User: The target is a two-component system response regulator from an unclassified Candidatus Omnitrophota organism, possibly just one domain of it: MEKKKILVIDDEVNVTSLVKTRLEFHNYYVVPCYTSKRGLEITIREKPDLILMDVMMPDINGYELCKELKANPKTRTVPVILFSAKESDKHKMHEKCMEVGAQDYILKPYEQKELLDKIEKIITKKR

The starting binder is a nanobody: QVQLVETGGGLVQAGGSLRLSCVASGGVSSINNVGWFRQAPGKERDFVAGIQFGFGTIYYQDSVKGRFTISRDNAKNTVYLQMNSLKPEDTAVYYCKAYFIPPIGSKEKPSVWGRGTLVTVSS

This is the structural model for those sequences.
């Protein structure tokens, strides 16, 4: 069985490296992306099974990048989980996911188990 | 272009059930997601439940989880909200909202609301 490919988009290099190491330990193939500007290009090139994307990024935020990915026929089928630091109302996160086309979200801080469970649910449901 | 019409509201006793329907017409193929919202008197419109058409991901507000079920009829361009074990606090006007993801640079609206249907739950 081939490893599922996860693209991690986050401008915080230390956070991205930690997430990459953790996911690789759980048998995922992980491609890091440290800038939102290249998110669409890298998604087309790598054809990941899932994207983990931070919301707060300096150039294009994760909400806007998600909308861009979902508007493009080449990338719209790739599921997106958003990492969000500061939604005071989790019901607003469900609405925001509906607005931008994201499949789920994770509020920071989070437990590793929560992240892994959400990834597995989406990857197995996709197939 | 896309129009949404909610039906199925009414008066029901606490503990009872209702099924709301959100029927879409017009350019329905452009709809990516549908959500149900509710607005109680004097309060803001709140999210209740949502369904994404692609992956079928479903969300519920915590207060309705286990009591309400959102679903889609593949043949009828209709999204349902089955509301069981209704409580007086569920009394509200219920709205459906359809979400689009317009092409980059488009001036098309990202969403459209239905007209609403009143649900009254008596004690």
């Amino acid at each position: 069985m081939e490893k599922k490919k996860i693209l991690v988009i986050d401008d915080e290099v230390n956070v991205t490296s930690l997430v990459k190491t953790r996911l690789e330990f759980h048998n995922y193939y992980v491609v890091p992306c440290y800038t939102s500007k290249r998110g669409l290009e890298i998604t087309i090139r790598e054809k990941p099974d899932l994207i983990l994307m931070d919301v707060m990024m300096p150039d294009i935020n994760g909400y806007e990048l998600c909308k861009e990915l979902k508007a493009n026929p080449k990338t719209r089928t790739v599921p997106v989980i958003l990492f969000s630091a500061k939604e005071s109302d989790k019901h607003k996160m469900h609405e925001k996911c509906m607005e931008v086309g994201a499949q789920d979200y994770i509020l920071k801080p989070y437990e590793q188990k929560e992240l892994l469970d959400k990834i597995e649910k989406i990857i197995t449901k996709k197939r | 272009q896309v129009q949404l019409v909610e039906t199925g509201g009414g008066l029901v006793q606490a503990g009872g059930s209702l099924r709301l329907s959100c029927v879409a017409s017009g350019g329905v193929s452009s709809i990516n997601n549908v959500g149900w919202f509710r607005q109680a008197p004097g309060k803001e419109r709140d999210f209740v439940a949502g369904i994404q058409f692609g992956f079928g991901t479903i969300y519920y507000q915590d207060s309705v989880k286990g009591r309400f079920t959102i679903s889609r009829d593949n043949a009828k361009n209709t999204v349902y909200l089955q509301m069981n074990s209704l409580k007086p606090e569920d009394t509200a006007v219920y709205y459906c909202k359809a979400y689009f993801i317009p092409p980059i640079g488009s001036k098309e609206k990202p969403s459209v609301w239905g007209r609403g249907t009143l649900v009254t739950v008596s004690s």

Where do they meet?

Reply: On a largely helical patch around the target's Met98. Numbering runs sequentially along each chain, with no antibody scheme. The binder's Asn33, Tyr59 and Tyr99 surround that methionine, while its Ile101 and Ile104 reach the helix bearing the target's Ala71. All structures here are computed, so every effect on binding is a prediction rather than a measurement.

User: Take that design as the incumbent, the best so far. Is mutating binder glycine 50 to valine predicted to raise, lower or preserve binding?

Reply: To lower it sharply. Gly50, in CDR2, only grazes the target's Met98, and the variant cannot be placed reliably on the target. There may be no room for a branched side chain here.

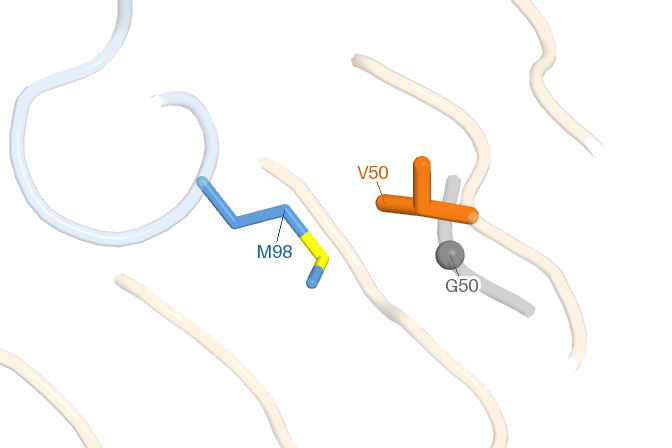
Glycine 50 to valine, with the old residue in gray, the new in orange and the target's Met98 in blue. Only one of the repeated predictions is pictured each time, with dashes for its possible hydrogen bonds; the text goes by what most predictions agree on, which may be fewer bonds.

User: Can the tyrosine 59 to serine variant out-bind the incumbent?

Reply: No, a tie is predicted, so the incumbent stays. In CDR2, Tyr59 rests against the target's His94 and Met98 and hydrogen-bonds to the backbone of Ala102 and Gln103. Serine keeps only His94, and binder Asp62 loses its salt bridge to target Lys90. Those polar links therefore seem to bring little net benefit.

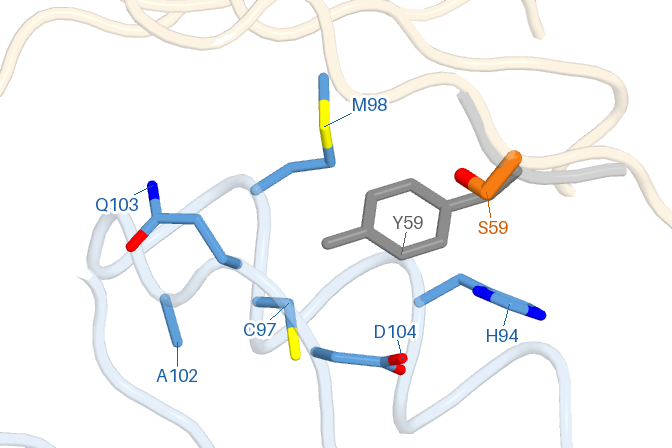
Tyrosine 59 to serine, with target His94, Met98, Ala102 and Gln103.

User: Is isoleucine 101 to glycine expected to increase affinity?

Reply: No, a decrease is expected. Ile101, in CDR3, lies against the target's Lys70 and Ala71. Glycine yields no dependable complex, plausibly because that nonpolar contact surface is gone.

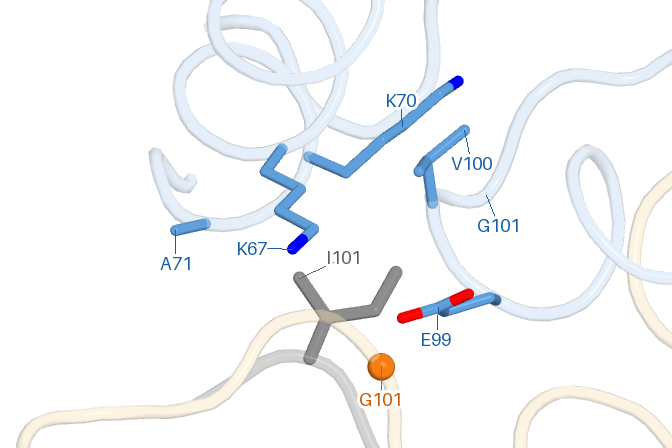
Isoleucine 101 to glycine, with target Lys67, Lys70, Ala71 and Val100.

User: Would the nanobody bind better or worse after proline 102 to leucine?

Reply: Neither, it is predicted to be similar, and proline stays. Both residues merely brush the target's Ala71 from CDR3. The binder's Ile104 slips off that alanine at no apparent cost.

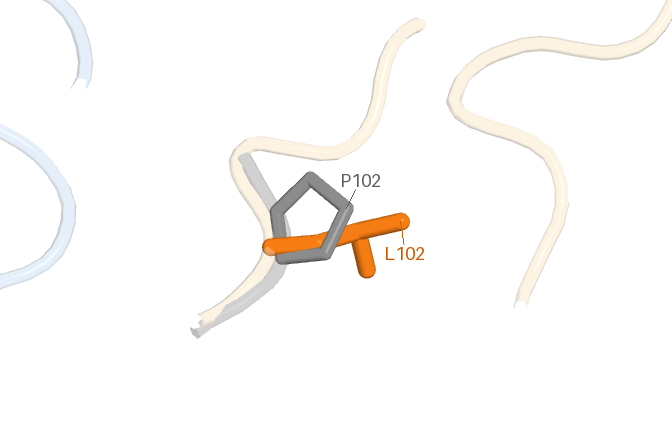
Proline 102 to leucine, with no target residue near enough to draw.

User: Could isoleucine 101 to threonine boost binding?

Reply: No, predicted binding falls steeply. Where isoleucine covers the target's Lys70 and Ala71, threonine gives no trustworthy arrangement. It branches like isoleucine but is shorter and carries a hydroxyl, which may be costly to bury.

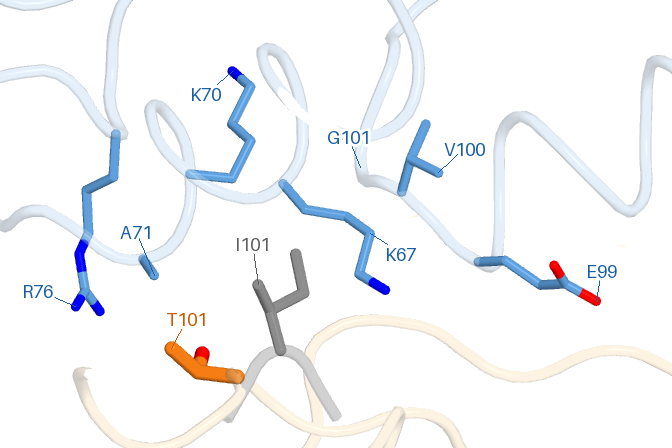
Isoleucine 101 to threonine, laid onto the earlier design's pose, with target Lys70, Ala71 and Val100.

User: True or false: asparagine 33 to valine changes binding very little.

Reply: False; modelled binding deteriorates badly. Asn33, in CDR1, sits against the target's Met98 and hydrogen-bonds to its backbone. Valine's side chain cannot make that bond, which may be why no convincing complex emerges.

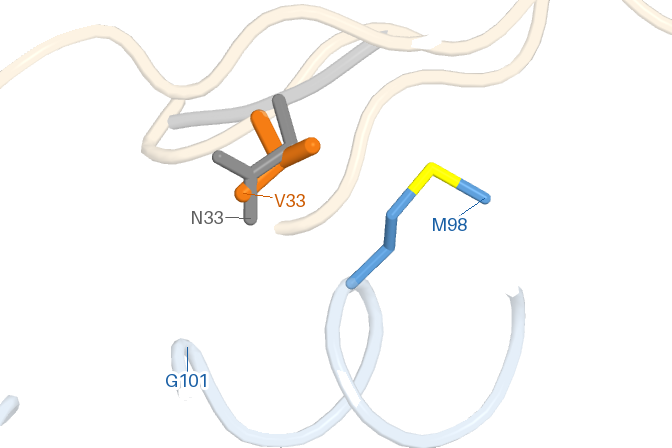
Asparagine 33 to valine, with target Met98 and Gly101.

User: Does tyrosine 59 to glycine raise, lower or preserve binding?

Reply: It lowers predicted binding greatly, and the binder's placement becomes uncertain. Tyrosine and the tolerated serine both touch the target's His94, so some side chain may be needed there. Glycine could also loosen the local backbone.

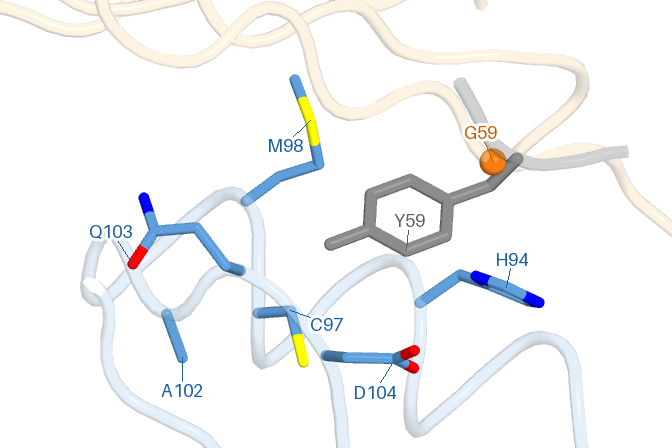
Tyrosine 59 to glycine, with target His94, Met98, Ala102 and Gln103.

User: Can the tyrosine 59 to phenylalanine variant out-bind the incumbent?

Reply: Yes, by a wide predicted margin, and it becomes the incumbent. Without the hydroxyl, the hydrogen bonds to the target's Ala102 and Gln103 disappear, but the ring meets Cys97 as well as His94 and Met98. Binder Phe47 gains contact with target Glu95, and the backbone of binder Tyr60 bonds to target His94, although binder Ile104 leaves target Ala71. A purely nonpolar ring probably settles better against the cysteine and methionine.

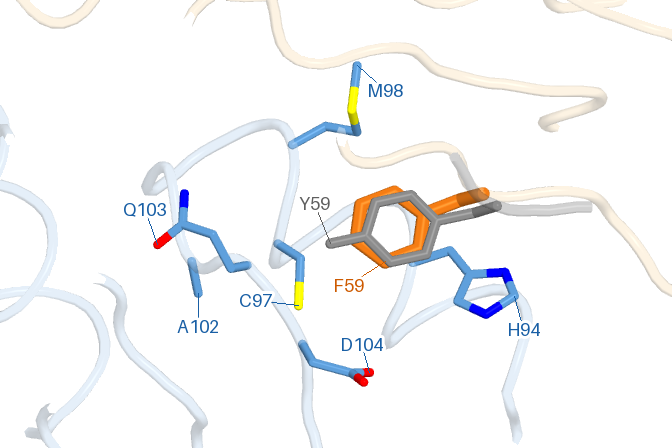
Tyrosine 59 to phenylalanine, with target His94, Cys97 and Met98.

User: With Phe59 carried forward, is tyrosine 99 to phenylalanine expected to increase affinity?

Reply: No, little change is expected, so tyrosine stays. Either ring at this CDR3 position lies against the target's Met98 and Glu99, suggesting the hydroxyl is dispensable. Binder Phe47 loses touch with target Met98 without evident penalty.

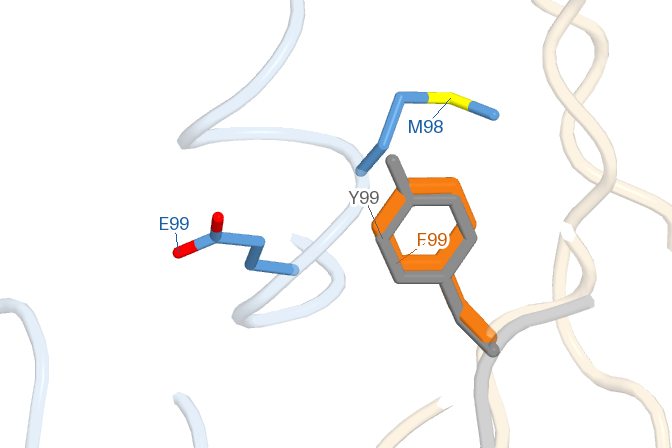
Tyrosine 99 to phenylalanine, with target Met98 and Glu99.

User: Would binding be better or worse after tyrosine 99 to leucine?

Reply: Worse, by the prediction. Leucine hardly reaches the target's Met98 and Glu99, which seem to need the broad face of a ring. Binder Phe55 picks up target Val78, but binder Ile104 loses target Glu68.

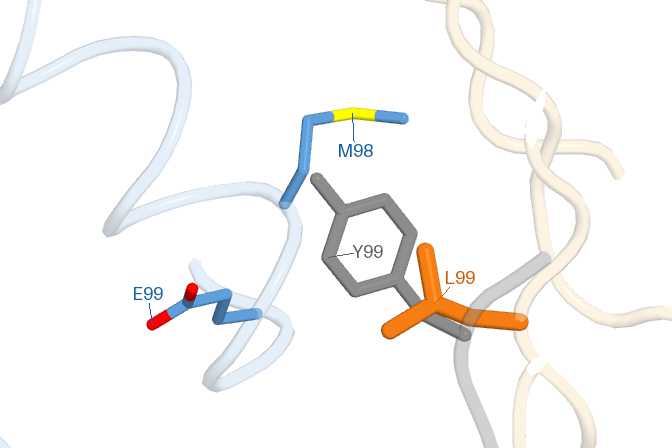
Tyrosine 99 to leucine, with target Met98 and Glu99.

User: Could isoleucine 101 to arginine boost binding?

Reply: No, it is predicted to reduce binding severely. Arginine abandons the target's Lys70 and Ala71 and lies against its Arg76, where the positive charges likely repel. Binder Ile104 also loses target Glu68. New contacts from the binder's Thr57, Phe59 and Pro102 do not compensate.

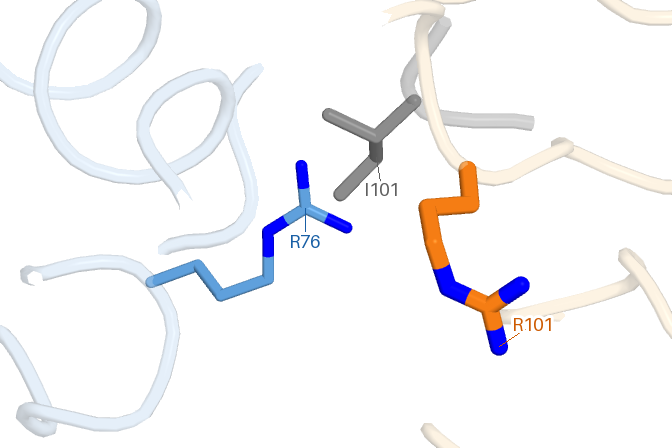
Isoleucine 101 to arginine, with the old binder laid onto the new pose beside target Arg76.

User: True or false: compared with the incumbent, phenylalanine 59 to histidine changes binding very little.

Reply: False; predicted binding deteriorates. Histidine keeps the target's His94 but trades Cys97 and Met98 for contact with Asp104 and a hydrogen bond to the Gln103 backbone. Binder Phe47 also comes away from target Glu95 and Met98. Again, nonpolar packing seems worth more here than a hydrogen bond.

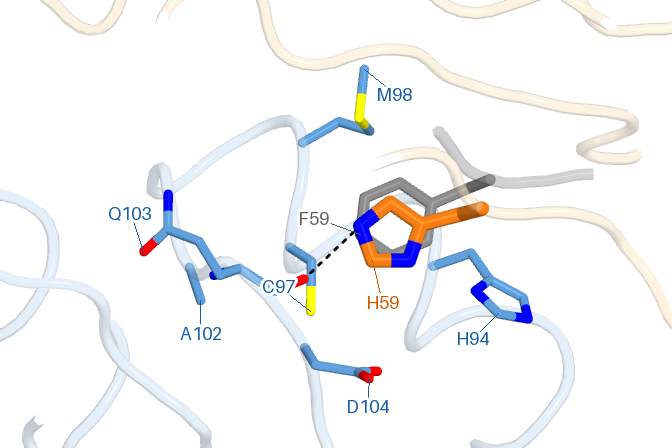
Phenylalanine 59 to histidine, with target His94, Cys97, Met98, Gln103 and Asp104.

User: Does glutamine 52 to tyrosine raise, lower or preserve binding?

Reply: It lowers computed binding drastically. Gln52, in CDR2, hydrogen-bonds to the target's Gln103 and the backbone of Cys97 and Ala102. Tyrosine keeps those backbone bonds, adds another to Met98 and presses broadly on this stretch. It loses the Gln103 bond, and binder Ile104 leaves target Glu68, but the contacts do not readily explain so large a drop. The ring may crowd the site.

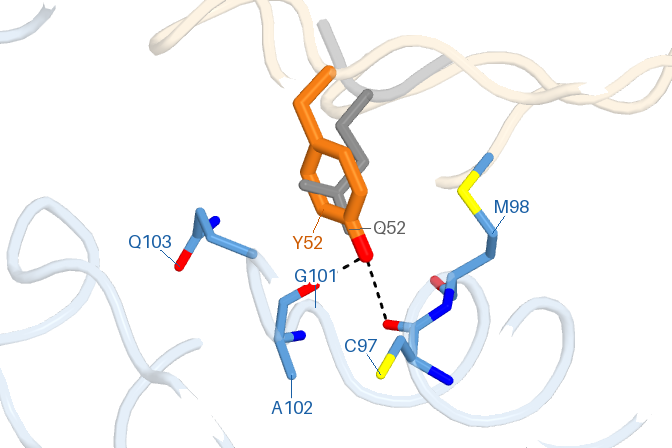
Glutamine 52 to tyrosine, with target Cys97, Met98, Ala102 and Gln103.

User: Can the valine 34 to phenylalanine variant out-bind the incumbent?

Reply: No, it is predicted to fall short. Either residue only skims the target's Met98 from CDR1, so the effect is probably indirect, with added bulk shifting its neighbors. The binder's Phe47 loses target Glu95 and Met98, and its Tyr60 loses the bond to target His94, while its Thr57 and Phe59 gain contacts with target Gln103 and Tyr105, respectively.

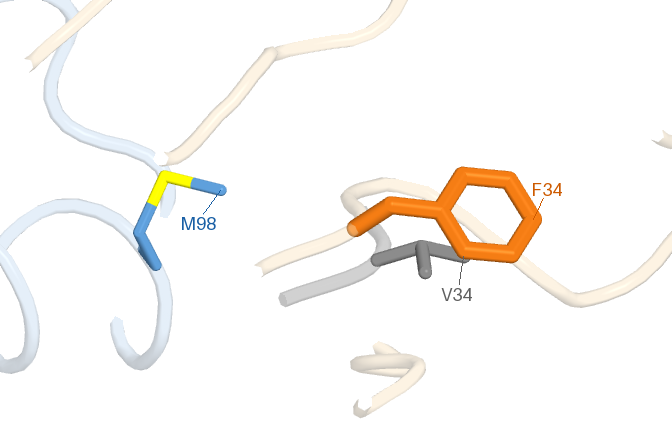
Valine 34 to phenylalanine, with target Met98.

User: Is asparagine 33 to methionine expected to increase affinity?

Reply: No, a large decrease is expected. Methionine touches the target's Met98 and Gly101 but lacks asparagine's bond to the Met98 backbone, and the binder's Phe47, Tyr60 and Ile104 all shed contacts. Together with the valine result, this suggests that nonpolar contact cannot replace that hydrogen bond.

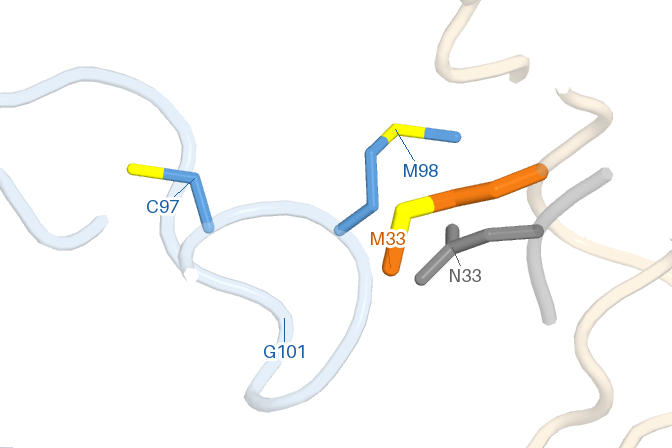
Asparagine 33 to methionine, with target Cys97, Met98 and Gly101.

User: Would the nanobody bind better or worse after isoleucine 101 to valine?

Reply: Worse, as modelled. Isoleucine sits firmly against the target's Lys70 and Ala71, whereas valine, one carbon smaller, makes only glancing contact with Lys70 and Arg76. Reach appears to matter as well as nonpolar character.

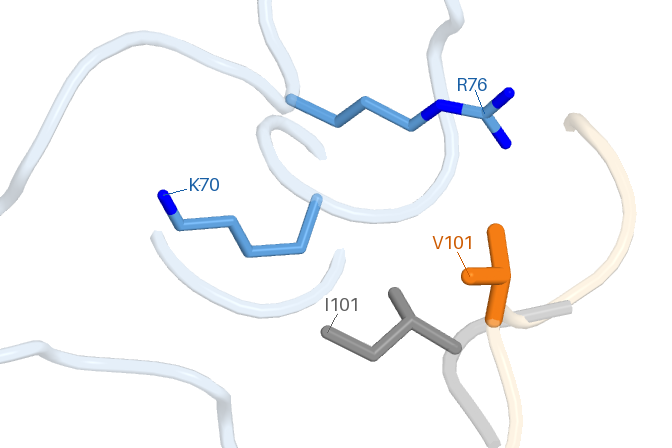
Isoleucine 101 to valine, with the old binder laid onto the new pose beside target Lys70 and Arg76.

User: Could proline 102 to lysine boost binding?

Reply: Yes, a boost is predicted, and this variant becomes the incumbent. Proline scarcely meets the target's Ala71, and lysine scarcely meets its Lys67 and Ala71. The gains are nearby: binder Ile101 adds target Lys67 and Val100, and binder Ile104 adds target Glu64. Lysine may help CDR3 settle closer, though removing proline cannot be the whole reason, since leucine only ties in the starting design.

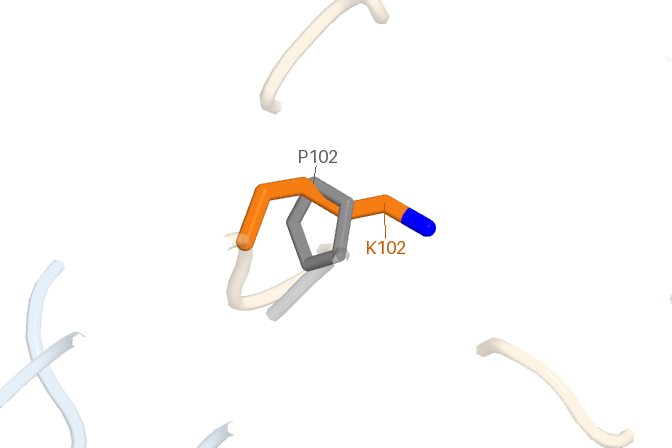
Proline 102 to lysine, with no target residue near enough to draw.

User: Which design comes out best overall?

Reply: The one combining tyrosine 59 to phenylalanine with proline 102 to lysine. It is predicted to bind far better than the start, through a confidently modelled interface: QVQLVETGGGLVQAGGSLRLSCVASGGVSSINNVGWFRQAPGKERDFVAGIQFGFGTIFYQDSVKGRFTISRDNAKNTVYLQMNSLKPEDTAVYYCKAYFIKPIGSKEKPSVWGRGTLVTVSS

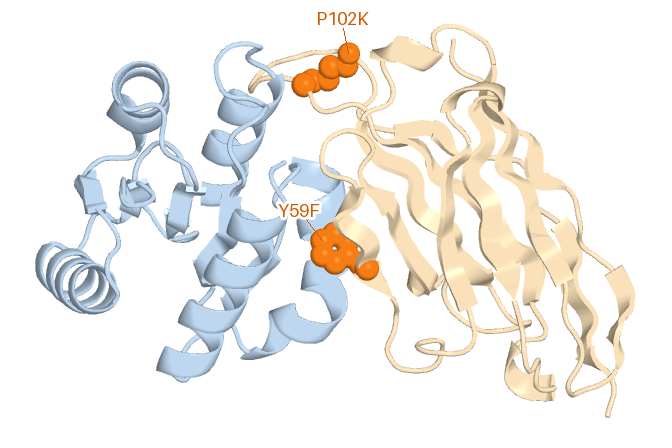
The whole final complex, with the target in pale blue, the binder in pale orange and the side chains that differ from the start as orange spheres.

User: What does this target want from a binder?

Reply: The predictions favor aromatic rings around the target's Met98. At binder position 59, phenylalanine does best of the residues tried, covering target His94, Cys97 and Met98. At binder position 99, tyrosine or phenylalanine serves, while leucine falls short. The binder's Phe37, Phe47 and Phe55 extend this aromatic surface, though no variant tests them.

They also favor polar side chains that reach the target's backbone where the helix gives way to a loop: binder Asn33 to target Met98, and binder Gln52 to target Cys97 and Ala102.

In CDR3, they favor isoleucine at 101, lying against the target's Lys67, Lys70 and Val100, with the binder's Pro103 and Ile104 along the same helix as those lysines. Lysine at binder position 102 seems to help through its neighbors.

On the binder, the predictions argue against nonpolar replacements at 33, added bulk at 34, 50 or 52, glycine or histidine at 59, and smaller, polar or positively charged residues at 101. They reward side chains that fit their site more consistently than side chains that simply add contacts.